# Mutations in an antibody Fv modelled against a Lentzea DUF4259 protein

The starting design is an antibody Fv with no reliably predicted position on its target, a DUF4259 domain-containing protein from Lentzea. All structures and binding changes described here are computed predictions, not measurements.

Target sequence: MGTFGVGPFDSDGAQDLLEDLASRAPQNRAEVLAALLRLPIADPESVGREVFADEVVAAVAVIVTGSPEVPAAEVPRLAELAAAALPIVTESWGQGWTSPADAAAASDTVKRLSEALRTIC

Starting design: VH: EVQLQQSGPELVKPGASVKVSCKASGYSVKYYFMYWVKQSHGKSLEWIGYIFFSKGITSYNQKFKGKATLTVDKSSSTAFMHLNSLTSEDSAVYYCARLYEYEGSRRLYWGQGTSVTVSS VL: DIVLTQSPASLAVSLGQRATISCKASQSVSENGESQLNWYQQKPGQPPKLLIYAASNRASAIPARFSGSGSGTDFTLNIHPVQEEDAATYYCQQLYIVPLTFGGGTKLEIK

Structure prediction before any mutation:
């Protein structure tokens, strides 16, 4: 269990999410993504748990990249949730990096996800 | 179809503990919130807390911290609520409820309830 | 914590008339223009039954005589025309932020 890179999918939590999503038919993936994205919005105290932050960032990246796919009708709502959730978890997600270079790369990843979400919304 | 089957009624003495179970069937329970709610006779509903099934992450209403402990057994798709140091004020019906969200709609699917009666 | 205040606490309505139940939140329960407020019906010995979600959407198999409205902090459940089987207690609930909270309930009686 851990984080092995600065990309949005470079953690055990992110890989667990991708495995779960891949095991589901596309129409059943939106519920999982929505549940993860709403947690920091509904319960801000959850933000302090590093493993959870990894999964939220991964969920945002799924929506941004469109892979694994979800029904097109779900994308606008999921993107709105992602845009609300990402800033809440950003500080917690960035605090786990031990080198300044990795921290800067992680911060850039968050910036690019935020920019991509604005074009979807 | 979502079904939540709770354990049966409990009649217990003050100071004892009780463990209420809530088994999910008819769907995958990975990455879901299981909520727990208390309803004392003739009163409104109080949210106890939730457990996020896949990771065991919990959050509690301040009123129930120290009283309730939420756990899961992933292999049996069962959530548990443990109530300790029971008093008559803990007598209530306790519900589990799964949070379901689809297309922006947030809903709770409720278990049938478990009556806990604390009597001396 | 978001306090939900229901009024009235009890209501007696003649068969076929309109019942109107208010729920006021101590702060907004809306997110991106969508209110995270639900209405439930509860009869003795039963779990709450979902009537309305997101302030105004009827749940599956709920008759059209149930309708919800409102946004932000002020919400209303209407039942028209009231029928005998509508005698129950009604609760509003916010799902916007933890701790999740419920209104105090409104008991509807058919006179």
């Amino acid at each position: 269990m851990g984080t092995f890179g600065v990309g949005p999918f470079d953690s055990d939590g992110a890989q667990d999410l991708l495995e779960d999503l891949a095991s589901r038919a596309p129409q059943n993936r939106a519920e999982v993504l929505a549940a993860l994205l709403r947690l920091p919005i509904a319960d801000p105290e959850s933000v302090g748990r590093e493993v959870f932050a990894d999964e939220v960032v991964a969920a945002v990246a799924v929506i941004v990249t469109g892979s694994p796919e979800v029904p097109a009708a779900e994308v606008p709502r999921l993107a709105e949730l992602a845009a609300a959730a990402l800033p809440i978890v950003t500080e917690s997600w960035g605090q786990g990096w031990t080198s300044p270079a990795d921290a800067a790369a992680a911060s850039d990843t968050v910036k690019r996800l935020s920019e991509a979400l604005r074009t979807i919304c | 179809e979502v079904q939540l089957q709770q354990s049966g009624p409990e009649l217990v003495k003050p100071g004892a503990s009780v463990k209420v179970s809530c088994k999910a069937s008819g769907y995958s329970v990975k990455y879901y919130f299981m909520y727990w709610v208390k309803q004392s006779h003739g009163k409104s509903l109080e949210w106890i807390g939730y457990i996020f099934f896949s990771k065991g992450i919990t959050s509690y209403n301040q009123k129930f911290k120290g009283k309730a402990t939420l756990t899961v057994d992933k292999s049996s798709s069962t959530a548990f609520m443990h109530l300790n140091s029971l008093t008559s004020e803990d007598s209530a019906v306790y519900y589990c409820a799964r949070l379901y969200e689809y297309e922006g709609s947030r809903r709770l699917y409720w278990g049938q309830g478990t009556s806990v009666t604390v009597s001396s | 914590d978001i306090v939900l205040t229901q009024s009235p606490a009890s209501l007696a309505v003649s068969l076929g008339q309109r019942a109107t139940i208010s729920c006021k939140a101590s702060q907004s329960v809306s997110e991106n223009g969508e209110s995270q407020l639900n209405w439930y019906q509860q009869k003795p010995g039963q779990p709450p039954k979902l009537l309305i979600y997101a302030a105004s959407n009827r749940a599956s198999a709920i008759p059209a005589r149930f309708s919800g409205s409102g946004s932000g902090t002020d919400f209303t459940l209407n039942i028209h025309p009231v029928q005998e089987e509508d005698a129950a207690t009604y609760y509003c609930q916010q799902l916007y932020i933890v701790p999740l909270t419920f209104g105090g309930g409104t008991k509807l009686e058919i006179k």

Binder residues are marked HC (heavy chain) or LC (light chain) and numbered sequentially along each chain. Each mutant is compared with the parent sequence, meaning the best design up to that point.

## HC Glu101Met

HC Glu101Met, in CDR-H3, ranks lower than the starting design. It exchanges a negative charge for a flexible nonpolar side chain, but neither design docks reliably, so contacts cannot explain the result.

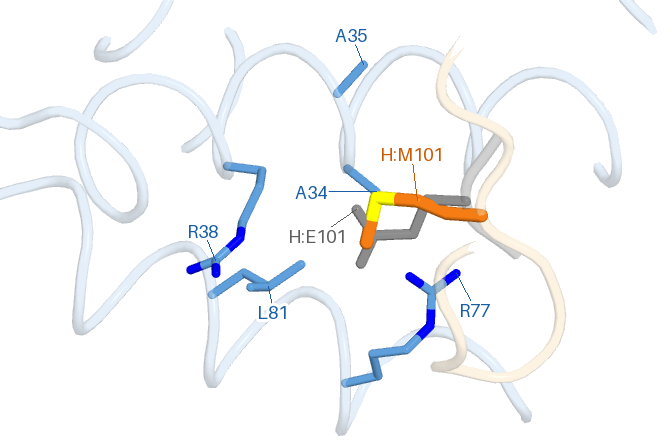
HC Glu101Met near target Ala34, Arg38 and Arg77, with the old side chain gray, the new one orange and target residues blue. Only one of the repeated predictions is pictured each time, with dashes for its possible hydrogen bonds; only those that persist from model to model count as bonds in the text.

## HC Tyr50Arg

In CDR-H2, HC Tyr50Arg comes out behind in the prediction. A long, positively charged side chain replaces the aromatic ring, and the Fv still finds no definite placement.

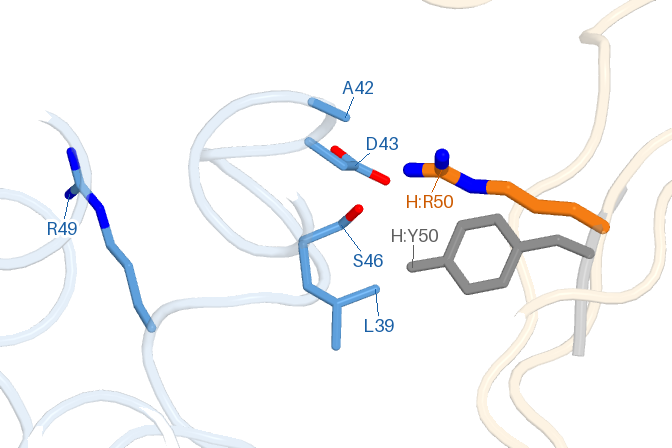
HC Tyr50Arg with target Leu39, Ala42, Asp43 and Arg49.

## HC Tyr50Phe

HC Tyr50Phe is predicted to bind far more tightly and becomes the parent sequence. The Fv now adopts a well-defined pose, with HC Phe50 resting against Leu39 and Ala42 on a target helix. Only a hydroxyl is removed, which suggests that this nonpolar patch suits the ring but accommodates a polar tip poorly.

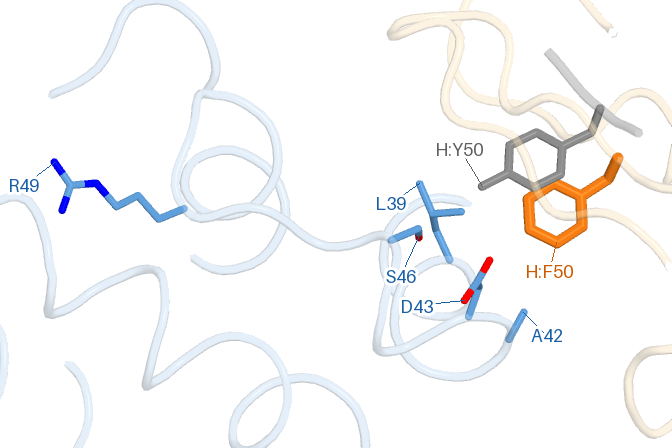
HC Tyr50Phe with target Leu39, Ala42 and Asp43.

## HC Ser59Tyr

The CDR-H2 mutant HC Ser59Tyr is expected to be a weaker binder. Serine both touches target Asp43 and hydrogen-bonds to it, whereas tyrosine keeps the contact without the bond. Its hydroxyl probably lies too far from the backbone to meet the same partner.

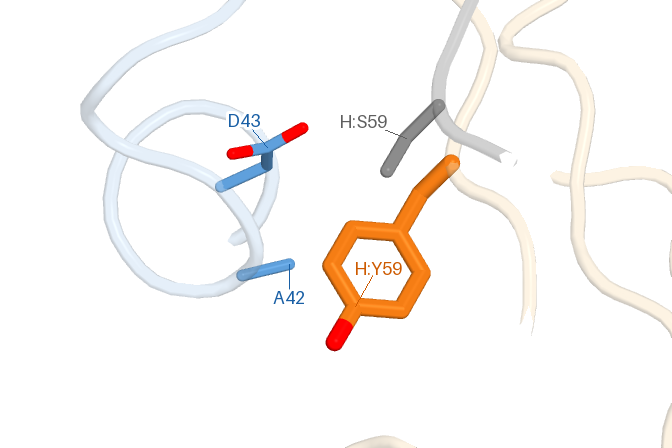
HC Ser59Tyr beside target Ala42 and Asp43.

## HC Phe52Ile

HC Phe52Ile, also in CDR-H2, ranks far lower. In the parent sequence the ring covers target Ala35, Leu36 and Leu39, and with isoleucine the Fv loses its defined pose. Hydrophobicity alone seems insufficient here, as a smaller, branched side chain cannot offer the same broad face.

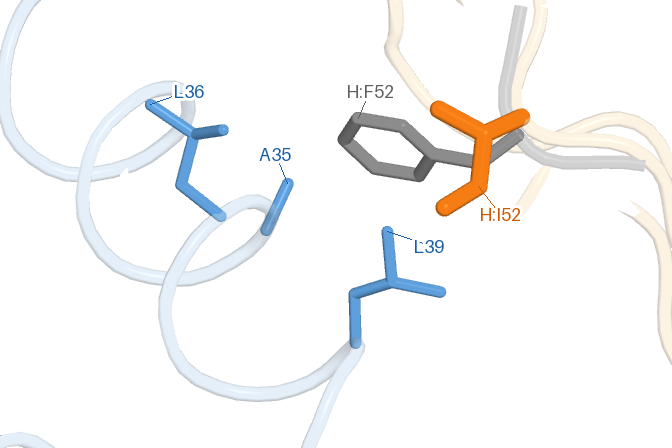
HC Phe52Ile overlaid on the parent sequence's pose, with target Ala35, Leu36 and Leu39.

## HC Lys30Tyr

With HC Lys30Tyr in CDR-H1, the Fv is predicted to bind more weakly. Lysine grazes target Asp16, while tyrosine makes no lasting contact. Neighboring HC Tyr31 gains a hydrogen bond to target Glu55, but losing a positive charge near an acidic surface may cost more.

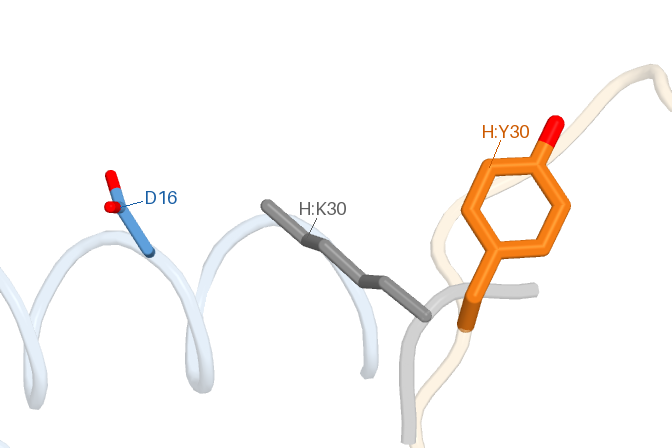
HC Lys30Tyr with target Asp16.

## HC Tyr31His, Ser54Glu, Thr58Ser and Ser59Thr

Together, HC Tyr31His, Ser54Glu, Thr58Ser and Ser59Thr come out far behind in the prediction, and the placement becomes uncertain. In the parent sequence, HC Tyr31 lies against target Leu17, Asp20, Val32 and Leu36, a surface that histidine may cover less well. HC Ser54Glu puts an acid where serine skirts target Glu55, and the other two mutations alter residues touching target Asp43. Any of these could contribute.

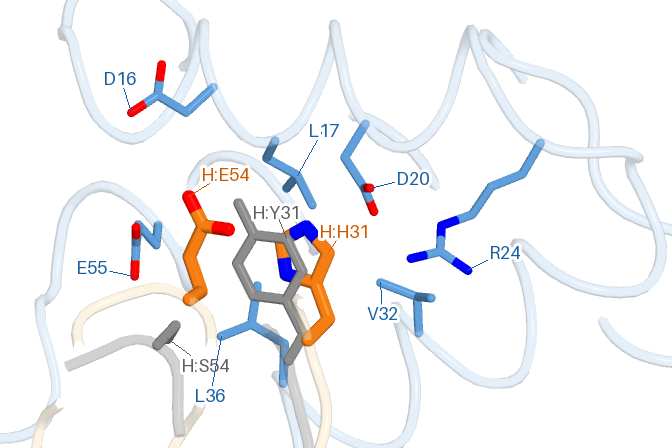
HC Tyr31His and Ser54Glu with target Leu17, Asp20, Val32, Leu36 and Glu55.

## HC Phe50Asn

A much weaker binder is expected from HC Phe50Asn. The ring that meets target Leu39 and Ala42 is gone, and the Fv no longer docks reliably. A small polar amide is probably a poor partner for these nonpolar side chains.

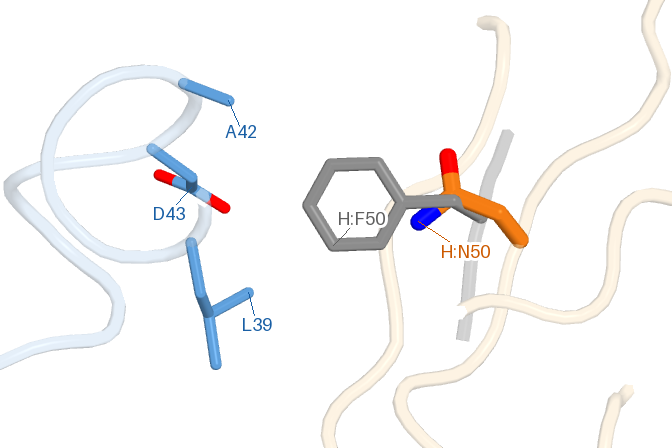
HC Phe50Asn with target Leu39, Ala42 and Asp43.

## HC Phe50Val

HC Phe50Val ranks far below the parent sequence. Valine only brushes target Leu39 and misses Ala42. HC Phe33 also loses target Arg38, and HC Phe52 loses target Ala35 and Leu39. New contacts from HC Tyr31 to target Asp16 and Glu55, and from HC Lys55 to target Glu55, do not compensate. The Fv appears to shift without the ring, so the position seems to need size as well as nonpolar character.

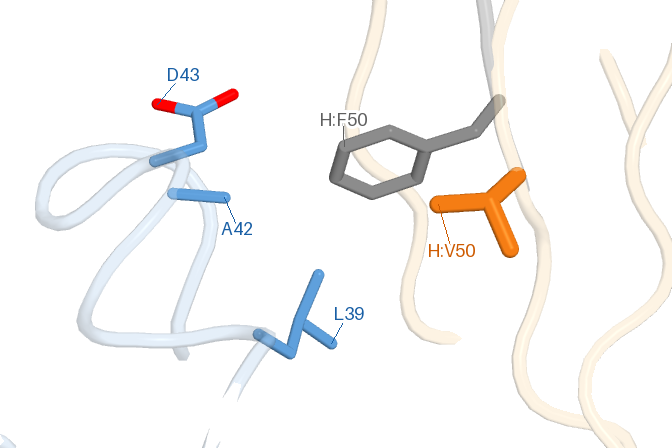
HC Phe50Val with target Leu39, Ala42 and Asp43.

## HC Glu101Asp

HC Glu101Asp is predicted to bind more weakly. Aspartate keeps the salt bridges to target Arg38 and Arg77 but loses glutamate's packing against the latter, and HC Glu103 comes close to the like-charged target Glu74. With charge unchanged, glutamate's extra reach is the likely advantage.

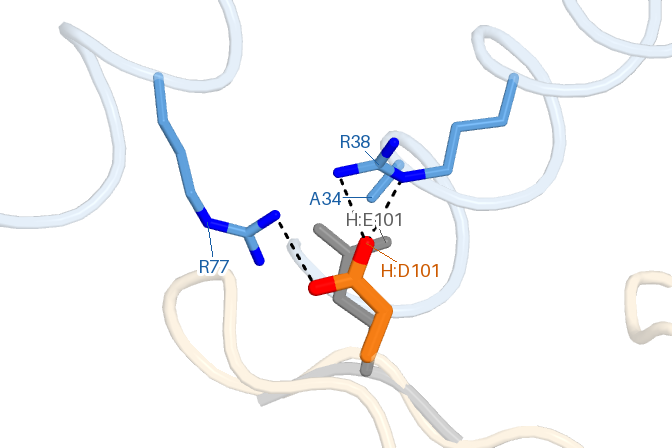
HC Glu101Asp with target Ala34, Arg38 and Arg77.

## HC Lys55Leu, Ile57Leu, Ser59Asn and Gly104Tyr

The mutant carrying HC Lys55Leu, Ile57Leu, Ser59Asn and Gly104Tyr ranks far lower and has no dependable pose. In the parent sequence, HC Ile57 fits against target Leu39 and Phe52, and HC Ser59 bonds to target Asp43. HC Lys55 lightly touches target Val51 and Glu55, as HC Gly104 does target Arg77. Altered shape, lost charge and added bulk are all plausible causes that this mutant cannot separate.

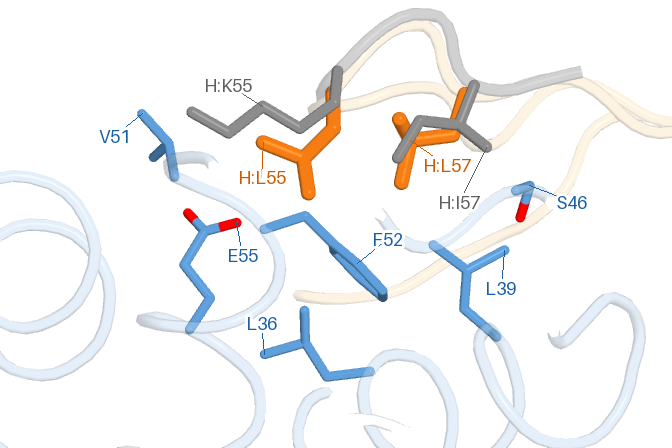
HC Ile57Leu and Lys55Leu overlaid on the parent sequence's pose, with target Leu39, Val51, Phe52 and Glu55.

## HC Tyr31Asn, Phe52Tyr and Arg106Trp with LC Glu31Ser

Combining HC Tyr31Asn, Phe52Tyr and Arg106Trp with LC Glu31Ser is expected to give a far weaker binder, and the docking becomes unreliable. The mutations remove the HC Tyr31 ring, add a hydroxyl to the ring facing target Ala35, Leu36 and Leu39, and abolish the salt bridge from LC Glu31 to target Arg38. Replacing HC Arg106 could ease repulsion with that same arginine, but no individual effect is isolated.

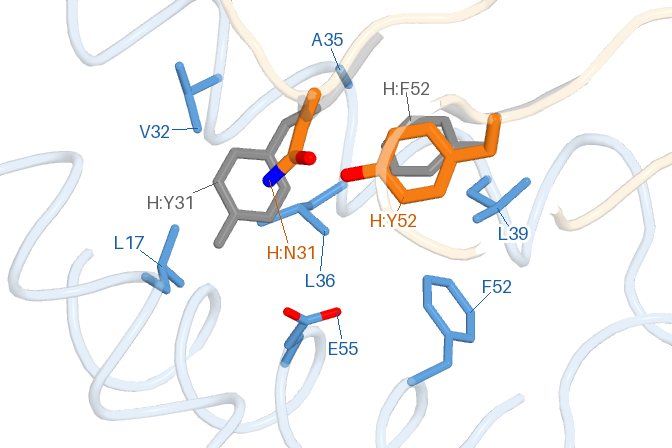
HC Tyr31Asn and Phe52Tyr overlaid on the parent sequence's pose, with target Leu17, Val32, Ala35, Leu36 and Leu39.

## LC Asn32Phe

LC Asn32Phe, in CDR-L1, comes out ahead in the prediction and joins HC Tyr50Phe in the parent sequence. Asparagine only skims target Arg77 and Glu80, whereas phenylalanine presses against both and reaches target Leu81. The ring probably benefits from covering the leucine and the hydrocarbon stems of the charged residues, outweighing a lost contact between LC Val98 and target Ala42.

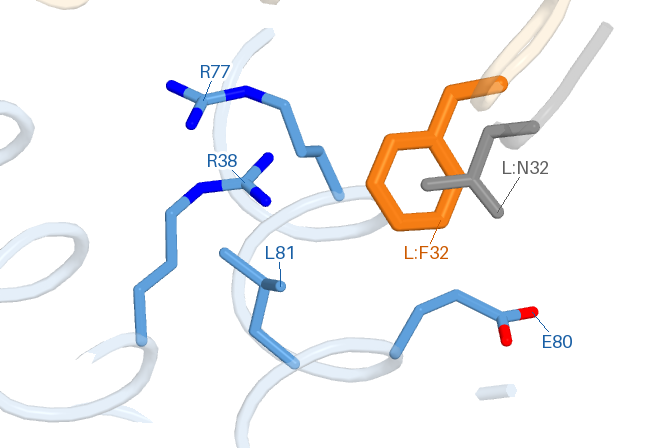
LC Asn32Phe with target Arg38, Arg77, Glu80 and Leu81.

## HC Val29Ser, Tyr100Glu and Glu103Thr with LC Val98Thr

The combination of HC Val29Ser, Tyr100Glu and Glu103Thr with LC Val98Thr ranks higher, and all four mutations are carried forward. HC Thr103 keeps a backbone hydrogen bond to target Glu74 while shedding the negative charge beside it. HC Ser29 makes light contact with target Arg24 and Val32, LC Thr98 grazes target Ala42, and HC Phe33 gains packing on that alanine. HC Glu100 touches target Glu31 as the tyrosine does, but brings like charges together. Reduced repulsion at target Glu74 may help, although no single mutation can be credited.

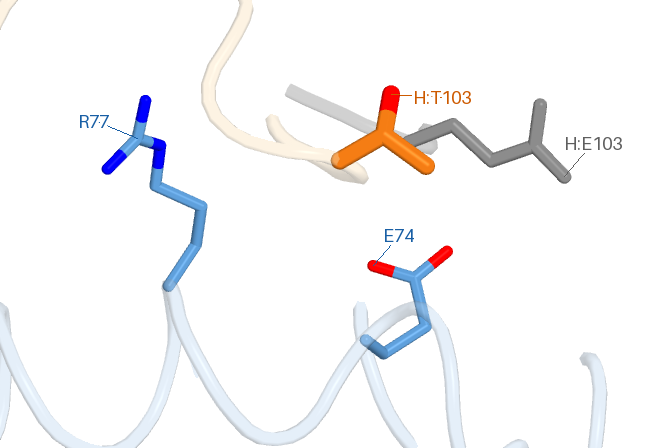
HC Glu103Thr with target Glu74 and Arg77.

## LC Gly33Ser

LC Gly33Ser ranks about level with the parent sequence and is not retained. Neither residue makes a persistent target contact from this CDR-L1 position, consistent with the neutral result.

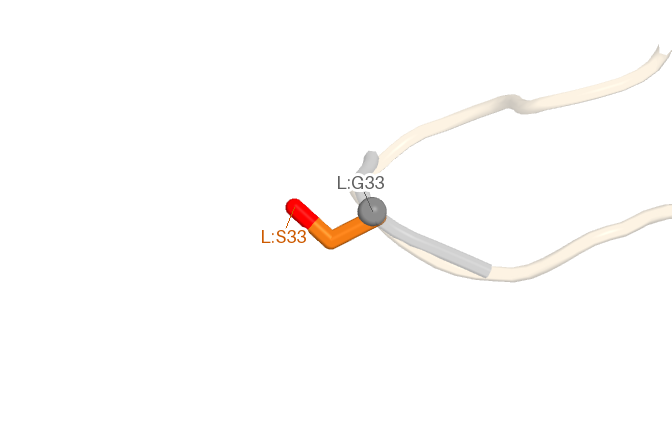
LC Gly33Ser, with no target residue near enough to be drawn.

## The resulting design and the target's preferences

The best design carries HC Val29Ser, Tyr50Phe, Tyr100Glu and Glu103Thr, with LC Asn32Phe and Val98Thr. It has a confidently modelled interface and is predicted to bind far more tightly than the starting design.

Its sequence: VH: EVQLQQSGPELVKPGASVKVSCKASGYSSKYYFMYWVKQSHGKSLEWIGFIFFSKGITSYNQKFKGKATLTVDKSSSTAFMHLNSLTSEDSAVYYCARLEEYTGSRRLYWGQGTSVTVSS VL: DIVLTQSPASLAVSLGQRATISCKASQSVSEFGESQLNWYQQKPGQPPKLLIYAASNRASAIPARFSGSGSGTDFTLNIHPVQEEDAATYYCQQLYITPLTFGGGTKLEIK

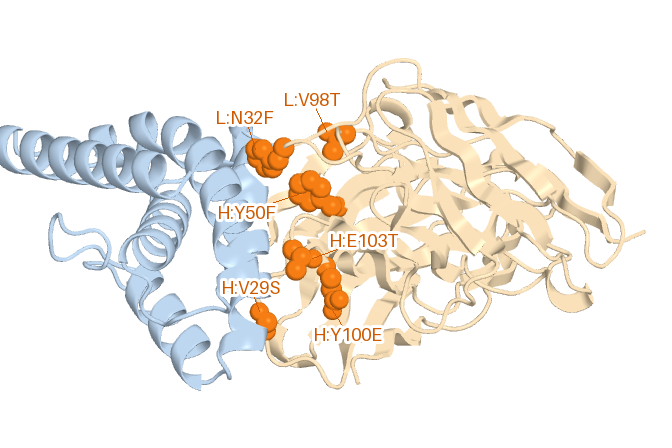
The whole final complex, with the target pale blue, the binder pale orange and side chains that differ from the start as orange spheres.

The predictions favor an aromatic core over the target helix bearing Ala35, Leu36, Leu39 and Ala42. Single mutations support phenylalanine at HC positions 50 and 52 most directly, while HC Tyr31, Phe33 and Ile57 extend the modelled packing. Another phenylalanine, at LC position 32, suits target Arg77, Glu80 and Leu81.

Complementary charges surround this core. HC Glu101 and LC Glu31 pair with target Arg38, LC Glu34 with target Arg77, HC Arg98 with target Glu31, and HC Lys55 with target Glu55. Of these, only HC position 101 is varied alone, and glutamate outranks aspartate and methionine. At the rim, HC Lys30 and Ser59 are each preferred to tyrosine, although the serine touches target Asp43 without a hydrogen bond in the best design.

The predictions argue against a polar or small side chain at HC position 50 and against giving up the ring at HC position 52. More tentatively, they favor keeping negative charge away from target Glu74.